Fitting a minibinder to a bacterial response regulator

The site on this response regulator from Pseudomonadota poses a problem of mixed chemistry. Its helices and loops set greasy side chains beside serines and charged groups, so a binder must cover nonpolar surface without leaving polar atoms short of partners. No experiment stands behind the structures or outcomes here; all are computed predictions.

Target: MAMMAQRTVVVVIDDDASLLKSVARLLACHGIESRTFASAEALLESDSVQTATCLLLDIHLGGISGIALQRRLAASGSKWPVIFMTASDDEATRNEAMDAGCIAYLRKPFAQDDLLNALSKAQA

Starting binder: SEEEEEKKEKFRKELKKIFEEKGISFAWQEDAEEDDSSEDKAIVNYNVKNNYVILELFRGGKYSWLQLYAEDFFEALKKLLQ

Backbone model:
């Protein structure tokens, strides 16, 4: 079997359509393929659950929260690295996110290098 | 809401002045047209509810992405454009 080149497909979930659009363009400019969803439910109905190599999840979504989504994916056997993002700065939310499991936790507003550095950890 | 639109309009006027002085075309993200032009351009979204601004800047063939609180944005923008 020929060696397959590793590629990153980042799934981005946020109910802010403008953020999704701009982050997708940022990732594309760095050669990173992405798929964007406005809700956790939209991801769960798609085939992208099987093809993602990293998830960038907003915590406060209108339906299933990003933390709840991560717990659900982990319970179903998912091993993909998770990066949370949130406008919230309360300690309880941060502790809950860390308990659910993530490789990075980004507070909005964040710098592009914070995101790119977090994604580089997912590739390690 | 009417208050949110007033905040965006004040922000737009200041942005237009800054970008025009630098010869950079400017649009809100919802109004931006996709094109193949290599011209310098700025695409901005102001999330008034969450009080942050996203700037996508295409300048000199480089792409820059910034997300900042609205009150910090203009100082950062001026530094980026110097």
């Amino acid at each position: 079997m020929a060696m397959m080149a590793q590629r990153t497909v980042v799934v981005v979930i946020d109910d802010d359509a403008s953020l999704l659009k701009s982050v997708a363009r940022l990732l594309a400019c760095h050669g990173i393929e992405s798929r964007t969803f406005a809700s956790a439910e939209a991801l769960l109905e798609s085939d992208s659950v099987q093809t993602a190599t990293c998830l960038l999840l907003d915590i406060h979504l209108g339906g299933i929260s990003g933390i709840a989504l991560q717990r659900r994916l982990a319970a179903s056997g998912s091993k993909w690295p998770v990066i949370f993002m949130t406008a919230s700065d309360d300690e309880a939310t941060r502790n809950e996110a860390m308990d659910a499991g993530c490789i990075a936790y980004l507070r909005k507003p964040f710098a592009q290098d914070d995101l790119l550095n977090a994604l580089s950890k997912a590739q390690a | 809401s009417e208050e949110e639109e007033e905040k965006k309009e004040k922000f737009r006027k200041e942005l237009k002045k800054i970008f025009e002085e630098k010869g950079i075309s400017f649009a809100w993200q919802e109004d931006a047209e996709e094109d193949d032009s290599s011209e310098d351009k700025a695409i901005v979204n102001y999330n008034v509810k969450n009080n942050y601004v996203i700037l996508e800047l295409f300048r000199g063939g480089k792409y820059s992405w910034l997300q900042l609180y609205a009150e910090d944005f203009f100082e950062a923008l001026k530094k980026l454009l110097q």

The starting minibinder meets the target mainly with a sheet. Its fourth strand lays Tyr63 and Trp65 against the target's helical Leu26 and its neighbors, and Gln67 and Tyr69 against the loop around target Pro109. The third strand supplies Tyr52, Ile54, Glu56 and Phe58, while Asn45 on the second strand and Gln29 in a loop hydrogen-bond to target Ser18. Every swap is made in the binder, and each mutant is built on and compared with the running best, initially this design.

What valine in place of Phe58 and arginine in place of Gln67 produce is much weaker predicted binding. Phe58 rests on target Arg25, and Gln67 touches target Pro109 and hydrogen-bonds to the Phe110 backbone. The mutant has no reliable pose, so any cause is a guess, though the new arginine might be repelled by the target's nearby Lys108.

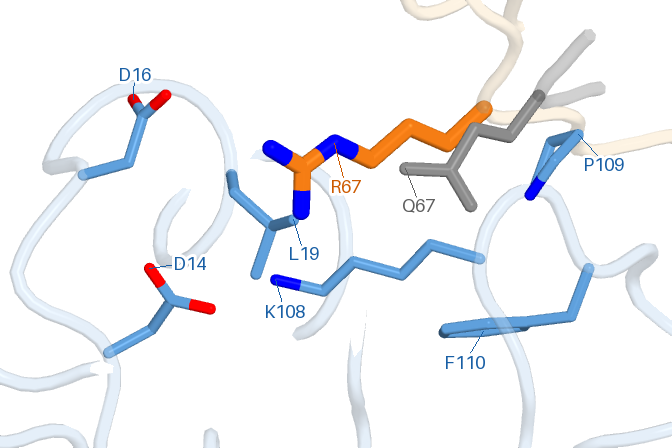
Arginine in place of Gln67 near target Lys108, Pro109 and Phe110, with the old side chain gray, the new one orange and target residues blue. In every panel, a dashed line is a polar contact in that particular model; some don't hold up in repeat predictions, and the text doesn't count them.

With lysine in place of Gln29, tyrosine in place of Phe58 and phenylalanine in place of Leu68, the binder is expected to bind far worse. Lys29 loses glutamine's hydrogen bonds to target Ser18 and brings a positive charge against target Lys21. Tyr58 hydrogen-bonds to target Arg25, but binder Glu56 loses its salt bridge there. Either electrostatic change could be costly, while position 68, on the fourth strand, only grazes target Pro109 before and after.

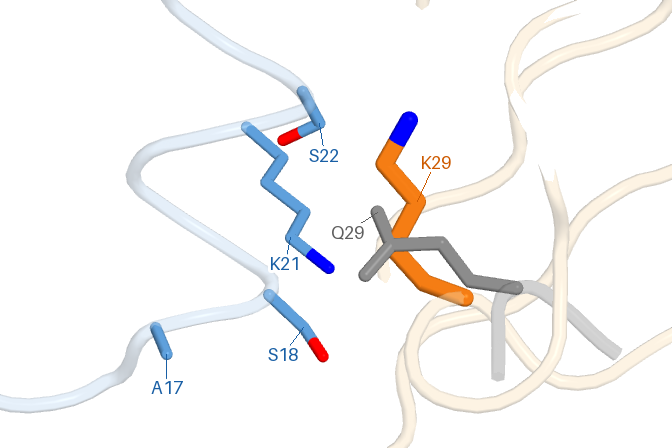
Lysine in place of Gln29, with target Ser18, Lys21 and Ser22.

The predicted effect of phenylalanine in place of Asn45, glutamate in place of Tyr63 and phenylalanine in place of Trp65 is strongly detrimental. No trustworthy pose emerges. In the running best, Tyr63 covers target Leu26 and Cys29, while Trp65 spans target Leu19, Val23, Leu26 and Phe110. A charge and a smaller ring probably suit this greasy patch poorly, though losing Asn45's bond to target Ser18 may contribute.

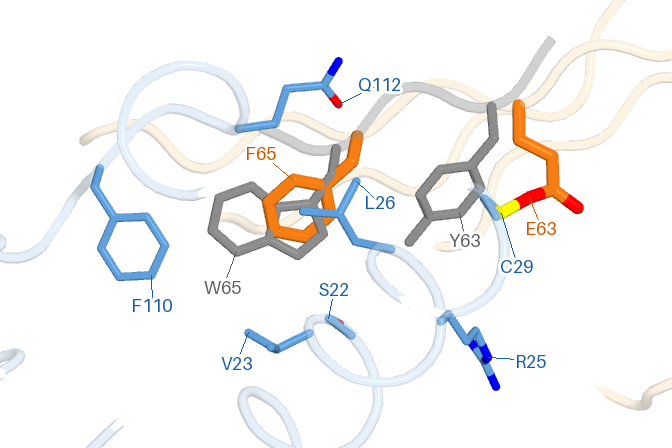
Phenylalanine in place of Trp65 and glutamate in place of Tyr63, near target Val23, Leu26, Cys29 and Phe110.

If glutamine in place of Glu56, threonine in place of Tyr63 and glutamate in place of Gln67 are tested together, they should come out far behind the running best. The swaps remove the charge paired with target Arg25, take a ring off target Leu26 and put an acid where an amide bonded to the target's Phe110 backbone. Each could hurt, and the pose is too uncertain to say which does.

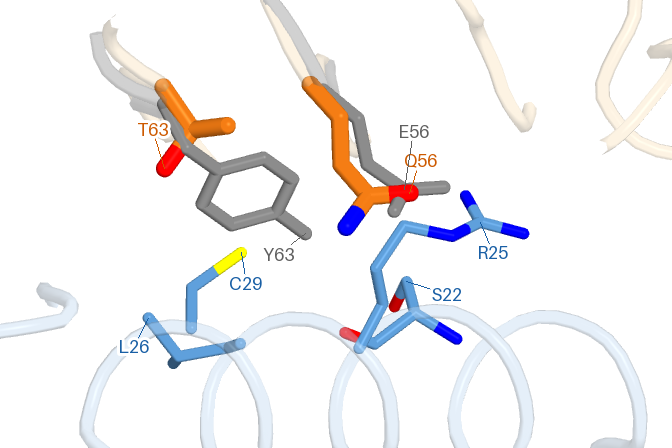
Threonine in place of Tyr63 and glutamine in place of Glu56, overlaid on the earlier pose near target Ser22, Arg25 and Leu26.

The computed outcome of serine in place of Trp65 and methionine in place of Gln67 is a large loss of binding. Met67 lies against target Leu19, Pro109 and Phe110, but Ser65 merely brushes target Gln112, and binder Gln29 lets go of its bonds to target Ser18. Uncovering the patch beneath the tryptophan seems the likeliest cost.

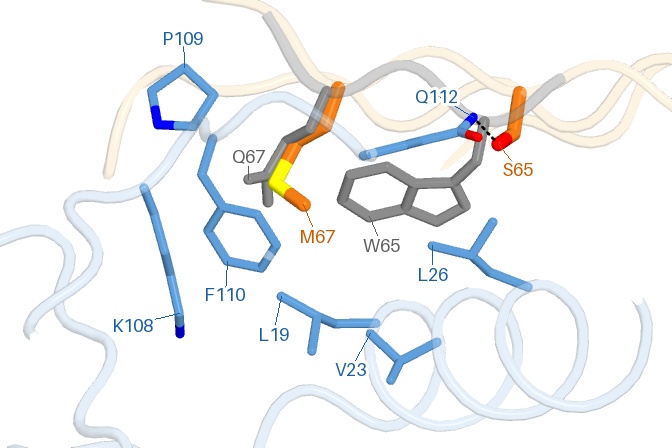
Serine in place of Trp65 and methionine in place of Gln67, with target Leu19, Leu26, Pro109, Phe110 and Gln112.

Introducing tyrosine in place of Gln29, glycine in place of Asn45 and lysine in place of Glu56 sharply lowers predicted affinity. The amides that bonded to target Ser18 are gone, and the partner of target Arg25 now carries a like charge. Repulsion is a reasonable suspect, but no dependable pose is available to support it.

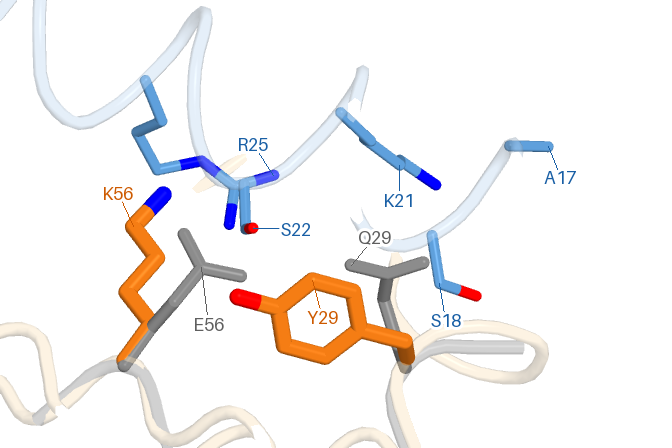
Tyrosine in place of Gln29 and lysine in place of Glu56, set onto the earlier pose beside target Ser18, Lys21 and Arg25.

Lysine in place of Tyr52, together with leucine in place of Ile54, produces weaker predicted binding. The tyrosine leans on target Lys108, whereas Lys52 hardly reaches it or target Ala87. Leu54 contacts target Ser22 where isoleucine met Leu19. Both swaps seem to give up useful packing, and lysine also sets like charges near each other.

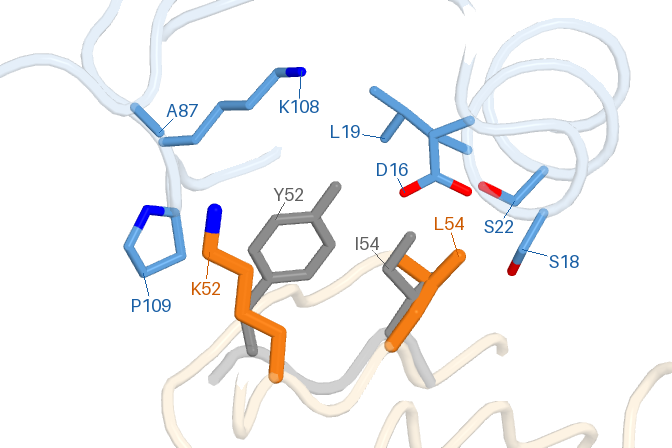
Leucine in place of Ile54 and lysine in place of Tyr52, with target Leu19, Ser22, Ala87 and Lys108.

With glutamate in place of Phe58 and phenylalanine in place of Leu68, the binder is expected to bind about the same. Glu58 makes no lasting contact, even with target Arg25 nearby, and Phe68 still only skims target Pro109. The ring at 58 therefore looks dispensable, which shifts suspicion for the earlier losses toward the swaps at 67 and 29. The starting design remains the running best.

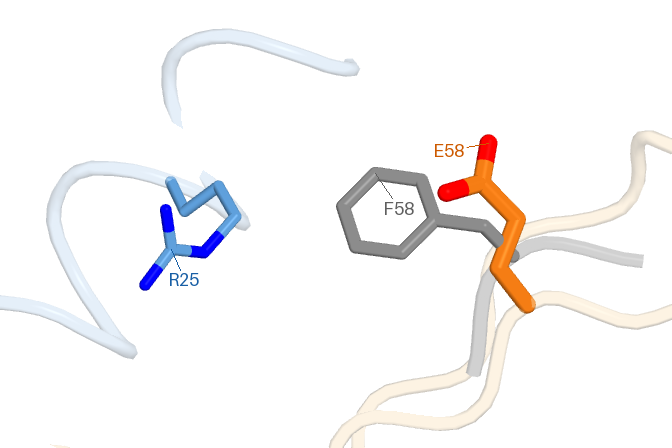
Glutamate in place of Phe58, beside target Arg25.

The modelled effect of asparagine in place of Glu56 and lysine in place of Gln67 is severely detrimental. The mutant finds no convincing pose. Asparagine is too short and too neutral to reproduce the salt bridge to target Arg25, and lysine again puts positive charge near target Lys108, so either could be responsible.

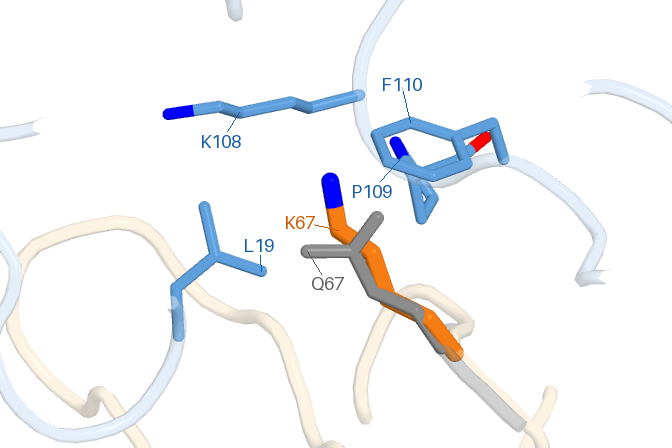
Lysine in place of Gln67, superimposed on the earlier pose near target Lys108, Pro109 and Phe110.

A mutant with glutamine in place of Tyr63, isoleucine in place of Trp65 and valine in place of Leu68 should come out far behind the running best. Gln63 and Ile65 form backbone hydrogen bonds with target Gln112 and Phe110, respectively, and Val68 makes no steady contact. However, Gln63 leaves target Cys29, Ile65 leaves target Leu19, and binder Tyr52 and Gln67 lose their hold on the target's loop. The new bonds apparently cannot repay the lost packing.

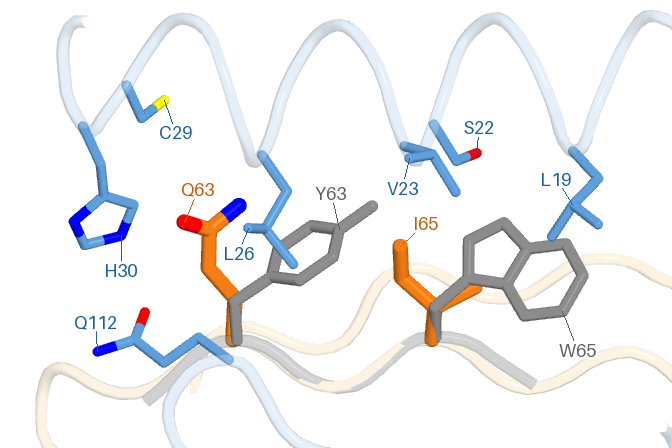
Isoleucine in place of Trp65 and glutamine in place of Tyr63, with the old binder laid onto the new pose near target Leu19, Leu26 and Gln112.

The predicted outcome of arginine in place of Ile54, aspartate in place of Tyr63 and arginine in place of Gln67 is a steep loss of binding. Charges replace the side chains touching target Leu19, Leu26 and Pro109. Burying them would mean stripping away their water, a plausible penalty, although the pose cannot be trusted.

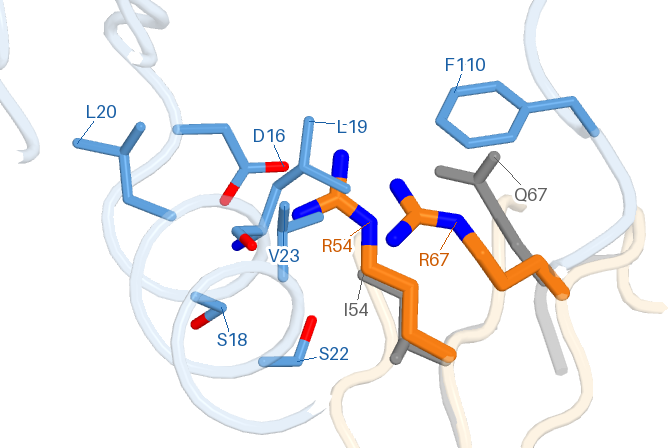
Arginines in place of Gln67 and Ile54, overlaid on the earlier pose near target Asp16, Leu19 and Phe110.

Introducing valine in place of Gln29 and phenylalanine in place of Tyr63 keeps predicted affinity roughly level. Val29 still touches target Ser18 and Lys21, without hydrogen bonds. Phe63 stays on target Leu26 and Cys29 but has no hydroxyl to offer the Ser22 backbone. This suggests that the ring matters more than those polar contacts. The running best is unchanged.

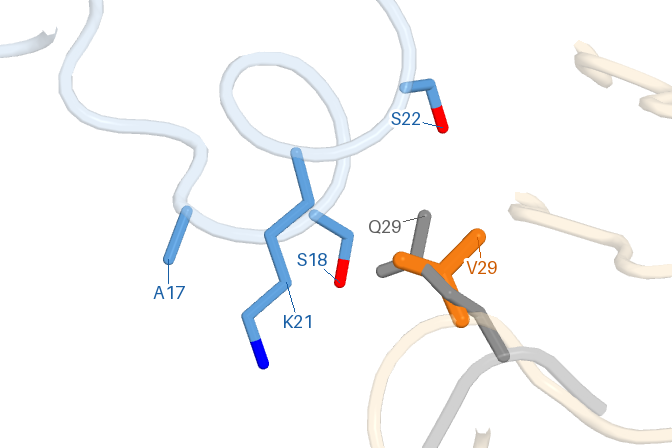
Valine in place of Gln29, with target Ser18, Lys21 and Ser22.

What glycine in place of Asn45 and glutamate in place of Asn50 produce is tighter predicted binding. Gly45 surrenders the hydrogen bond to target Ser18, as does binder Gln29. Asn50, in a loop, had no steady partner, but Glu50 lies against target Ala87 and forms a salt bridge with Lys108. That charge pairing is the natural explanation, although glycine may help the sheet settle. Both swaps enter the running best.

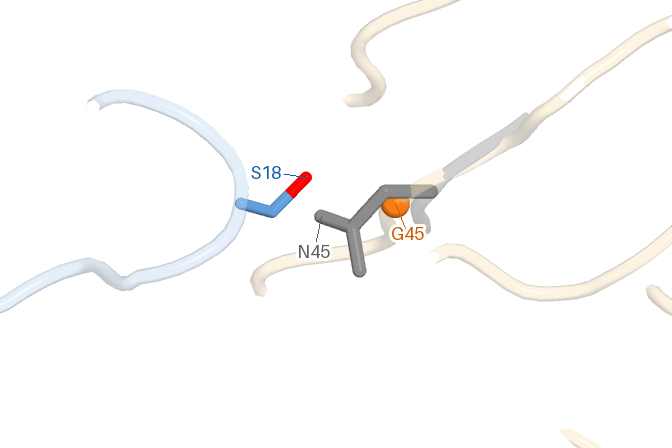
Glycine in place of Asn45, beside target Ser18.

With alanine in place of Gln29 and methionine in place of Gln67, the binder is expected to bind better. Ala29 keeps a contact with target Ser18 but drops those glutamine now makes with Lys21 and Arg25. Met67 trades a hydrogen bond to the target's Phe110 backbone for packing against that residue, while staying on Lys108 and Pro109. A flexible nonpolar chain plausibly suits this surface, and methionine's earlier loss came alongside removal of Trp65. Both swaps are carried forward.

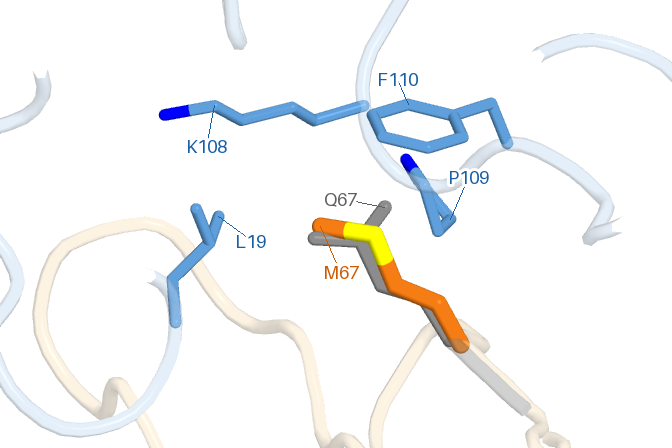
Methionine in place of Gln67, with target Leu19, Lys108, Pro109 and Phe110.

The predicted effect of tyrosine in place of Trp65 and glutamate in place of Met67 is heavily detrimental. Tyr65 still meets target Leu26 but no longer reaches Phe110. Glu67 restores the bond to the target's Phe110 backbone, yet leaves Lys108 and sets a charge against Pro109. Poorer nonpolar coverage probably outweighs that bond.

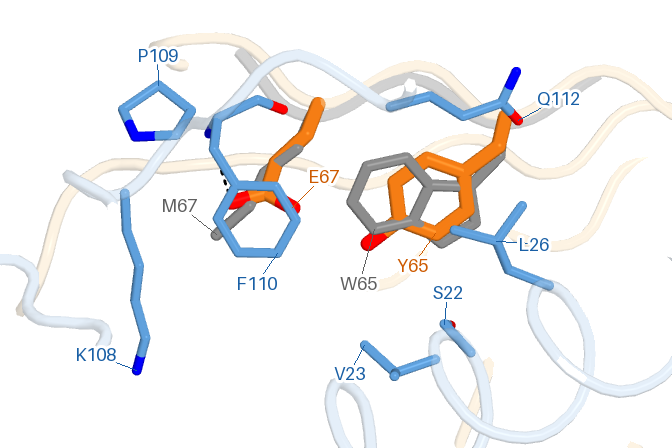
Tyrosine in place of Trp65 and glutamate in place of Met67, with target Leu26, Lys108, Pro109 and Phe110.

If arginine in place of Glu30, tyrosine in place of Asn47 and tyrosine in place of Glu56 are tested, they should finish far behind the running best. Loop position 30 stays peripheral. On the second strand, Tyr47 exchanges a hydrogen bond to target Asp16 for packing there and bonds to Ser18 and Leu19. Tyr56 touches target Arg25 but cannot pair with its charge, and binder Glu50 loses target Lys108. The broken salt bridges may cost more than the new contacts return.

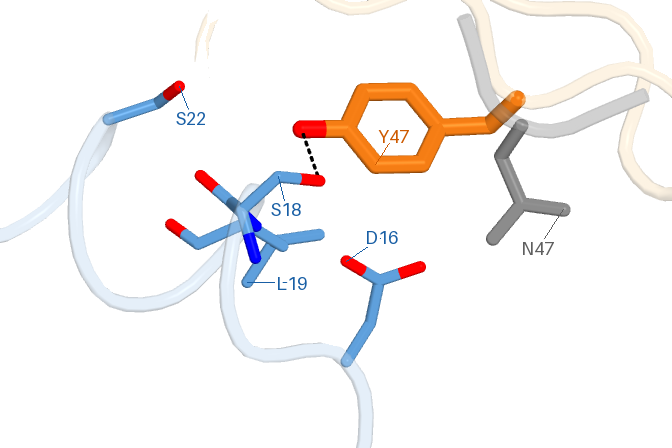
Tyrosine in place of Asn47, with target Asp16, Ser18 and Leu19.

The computed outcome of aspartate in place of Glu4 and glutamate in place of Asp36 is no real change in binding. These positions, in the first helix and a loop, have no steady target contact before or after, and both swaps preserve charge. Neither is kept.

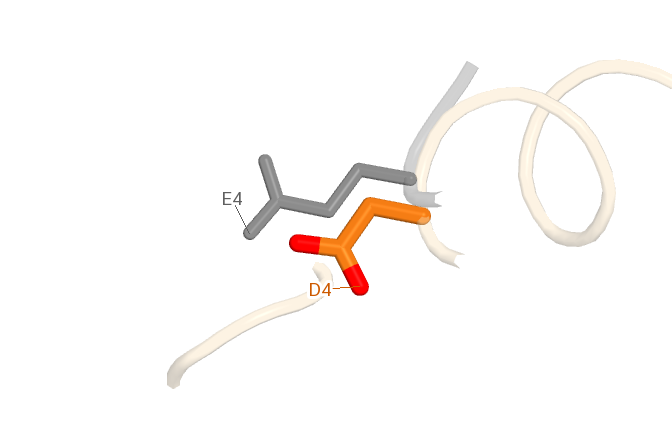
Aspartate in place of Glu4, with no target residue close enough to draw.

Introducing arginine in place of Asn47 and tryptophan in place of Met67 lowers predicted affinity. Arg47 turns the hydrogen bond with target Asp16 into a salt bridge, and Trp67 adds target Leu19 to methionine's contacts. Binder Glu50, however, parts from target Ala87 and Lys108. The bulkier side chains may be nudging that loop out of position.

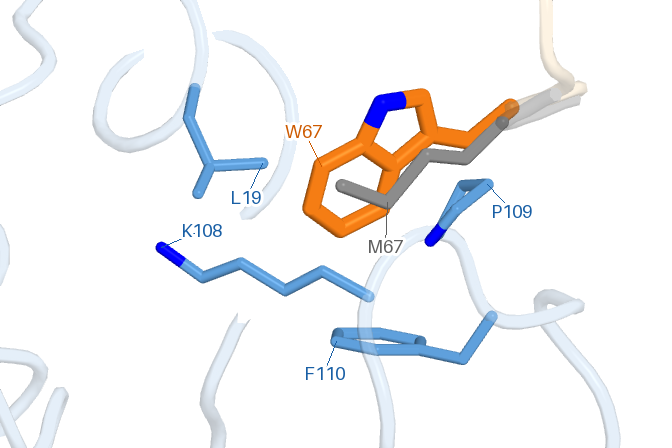
Tryptophan in place of Met67, with target Leu19, Lys108, Pro109 and Phe110.

Arginine in place of Glu14, leucine in place of Ala27 and isoleucine in place of Ser37 produce tighter predicted binding. Positions 14 and 27, in the first helix and first strand, stay off the target, so contacts cannot explain any part they play. Ile37, in a loop, packs against target Arg25 where serine had no steady contact, and binder Ile43 joins it. The backbones of binder Ala32 and Glu33 gain hydrogen bonds to target Lys21 and Arg25, respectively. The loop seems to close over the arginine, and all three swaps are kept.

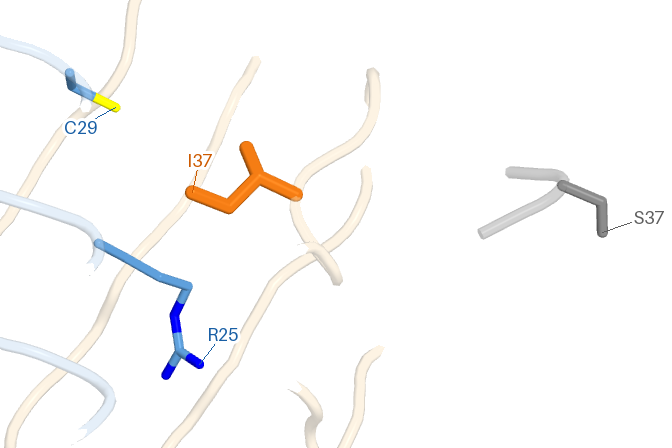
Isoleucine in place of Ser37, with the old binder laid onto the new pose near target Arg25 and Cys29.

That mutant is the best design overall, with a confidently modelled interface and far stronger predicted binding than the start. It carries Arg14, Leu27, Ala29, Ile37, Gly45, Glu50 and Met67.

Final binder: SEEEEEKKEKFRKRLKKIFEEKGISFLWAEDAEEDDISEDKAIVGYNVKENYVILELFRGGKYSWLMLYAEDFFEALKKLLQ

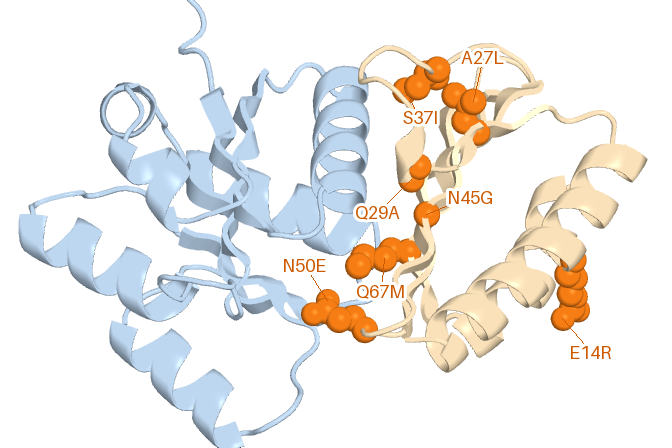
The final complex, with the target pale blue, the binder pale orange and side chains that differ from the start as orange spheres.

For this target, the predictions favor a nonpolar center flanked by acids. At the center, they favor tryptophan at binder position 65 over target Leu26 and Phe110, an aromatic ring at 63 over target Leu26 and Cys29, and methionine at 67 along the target's Lys108 to Phe110 loop. Binder Tyr52 and Ile54 cover target Leu19, and Tyr69 rests on target Pro109.

On the flanks, they favor binder Glu56 facing target Arg25 and Glu50 facing target Lys108, with isoleucines at 37 and 43 against the arginine and a modest polar Asn47 toward target Asp16. Small residues serve at binder positions 29 and 45, where hydrogen bonds to target Ser18 appear expendable.

The predictions disfavor shrinking Trp65, putting charges at 63 or 67, removing the acid at 56, and bringing lysines up to the target's own lysines. Extra contacts also seem poor value when they displace a salt bridge. Because every mutant combines swaps, these preferences are inferences from recurring patterns, and none isolates the worth of a single residue.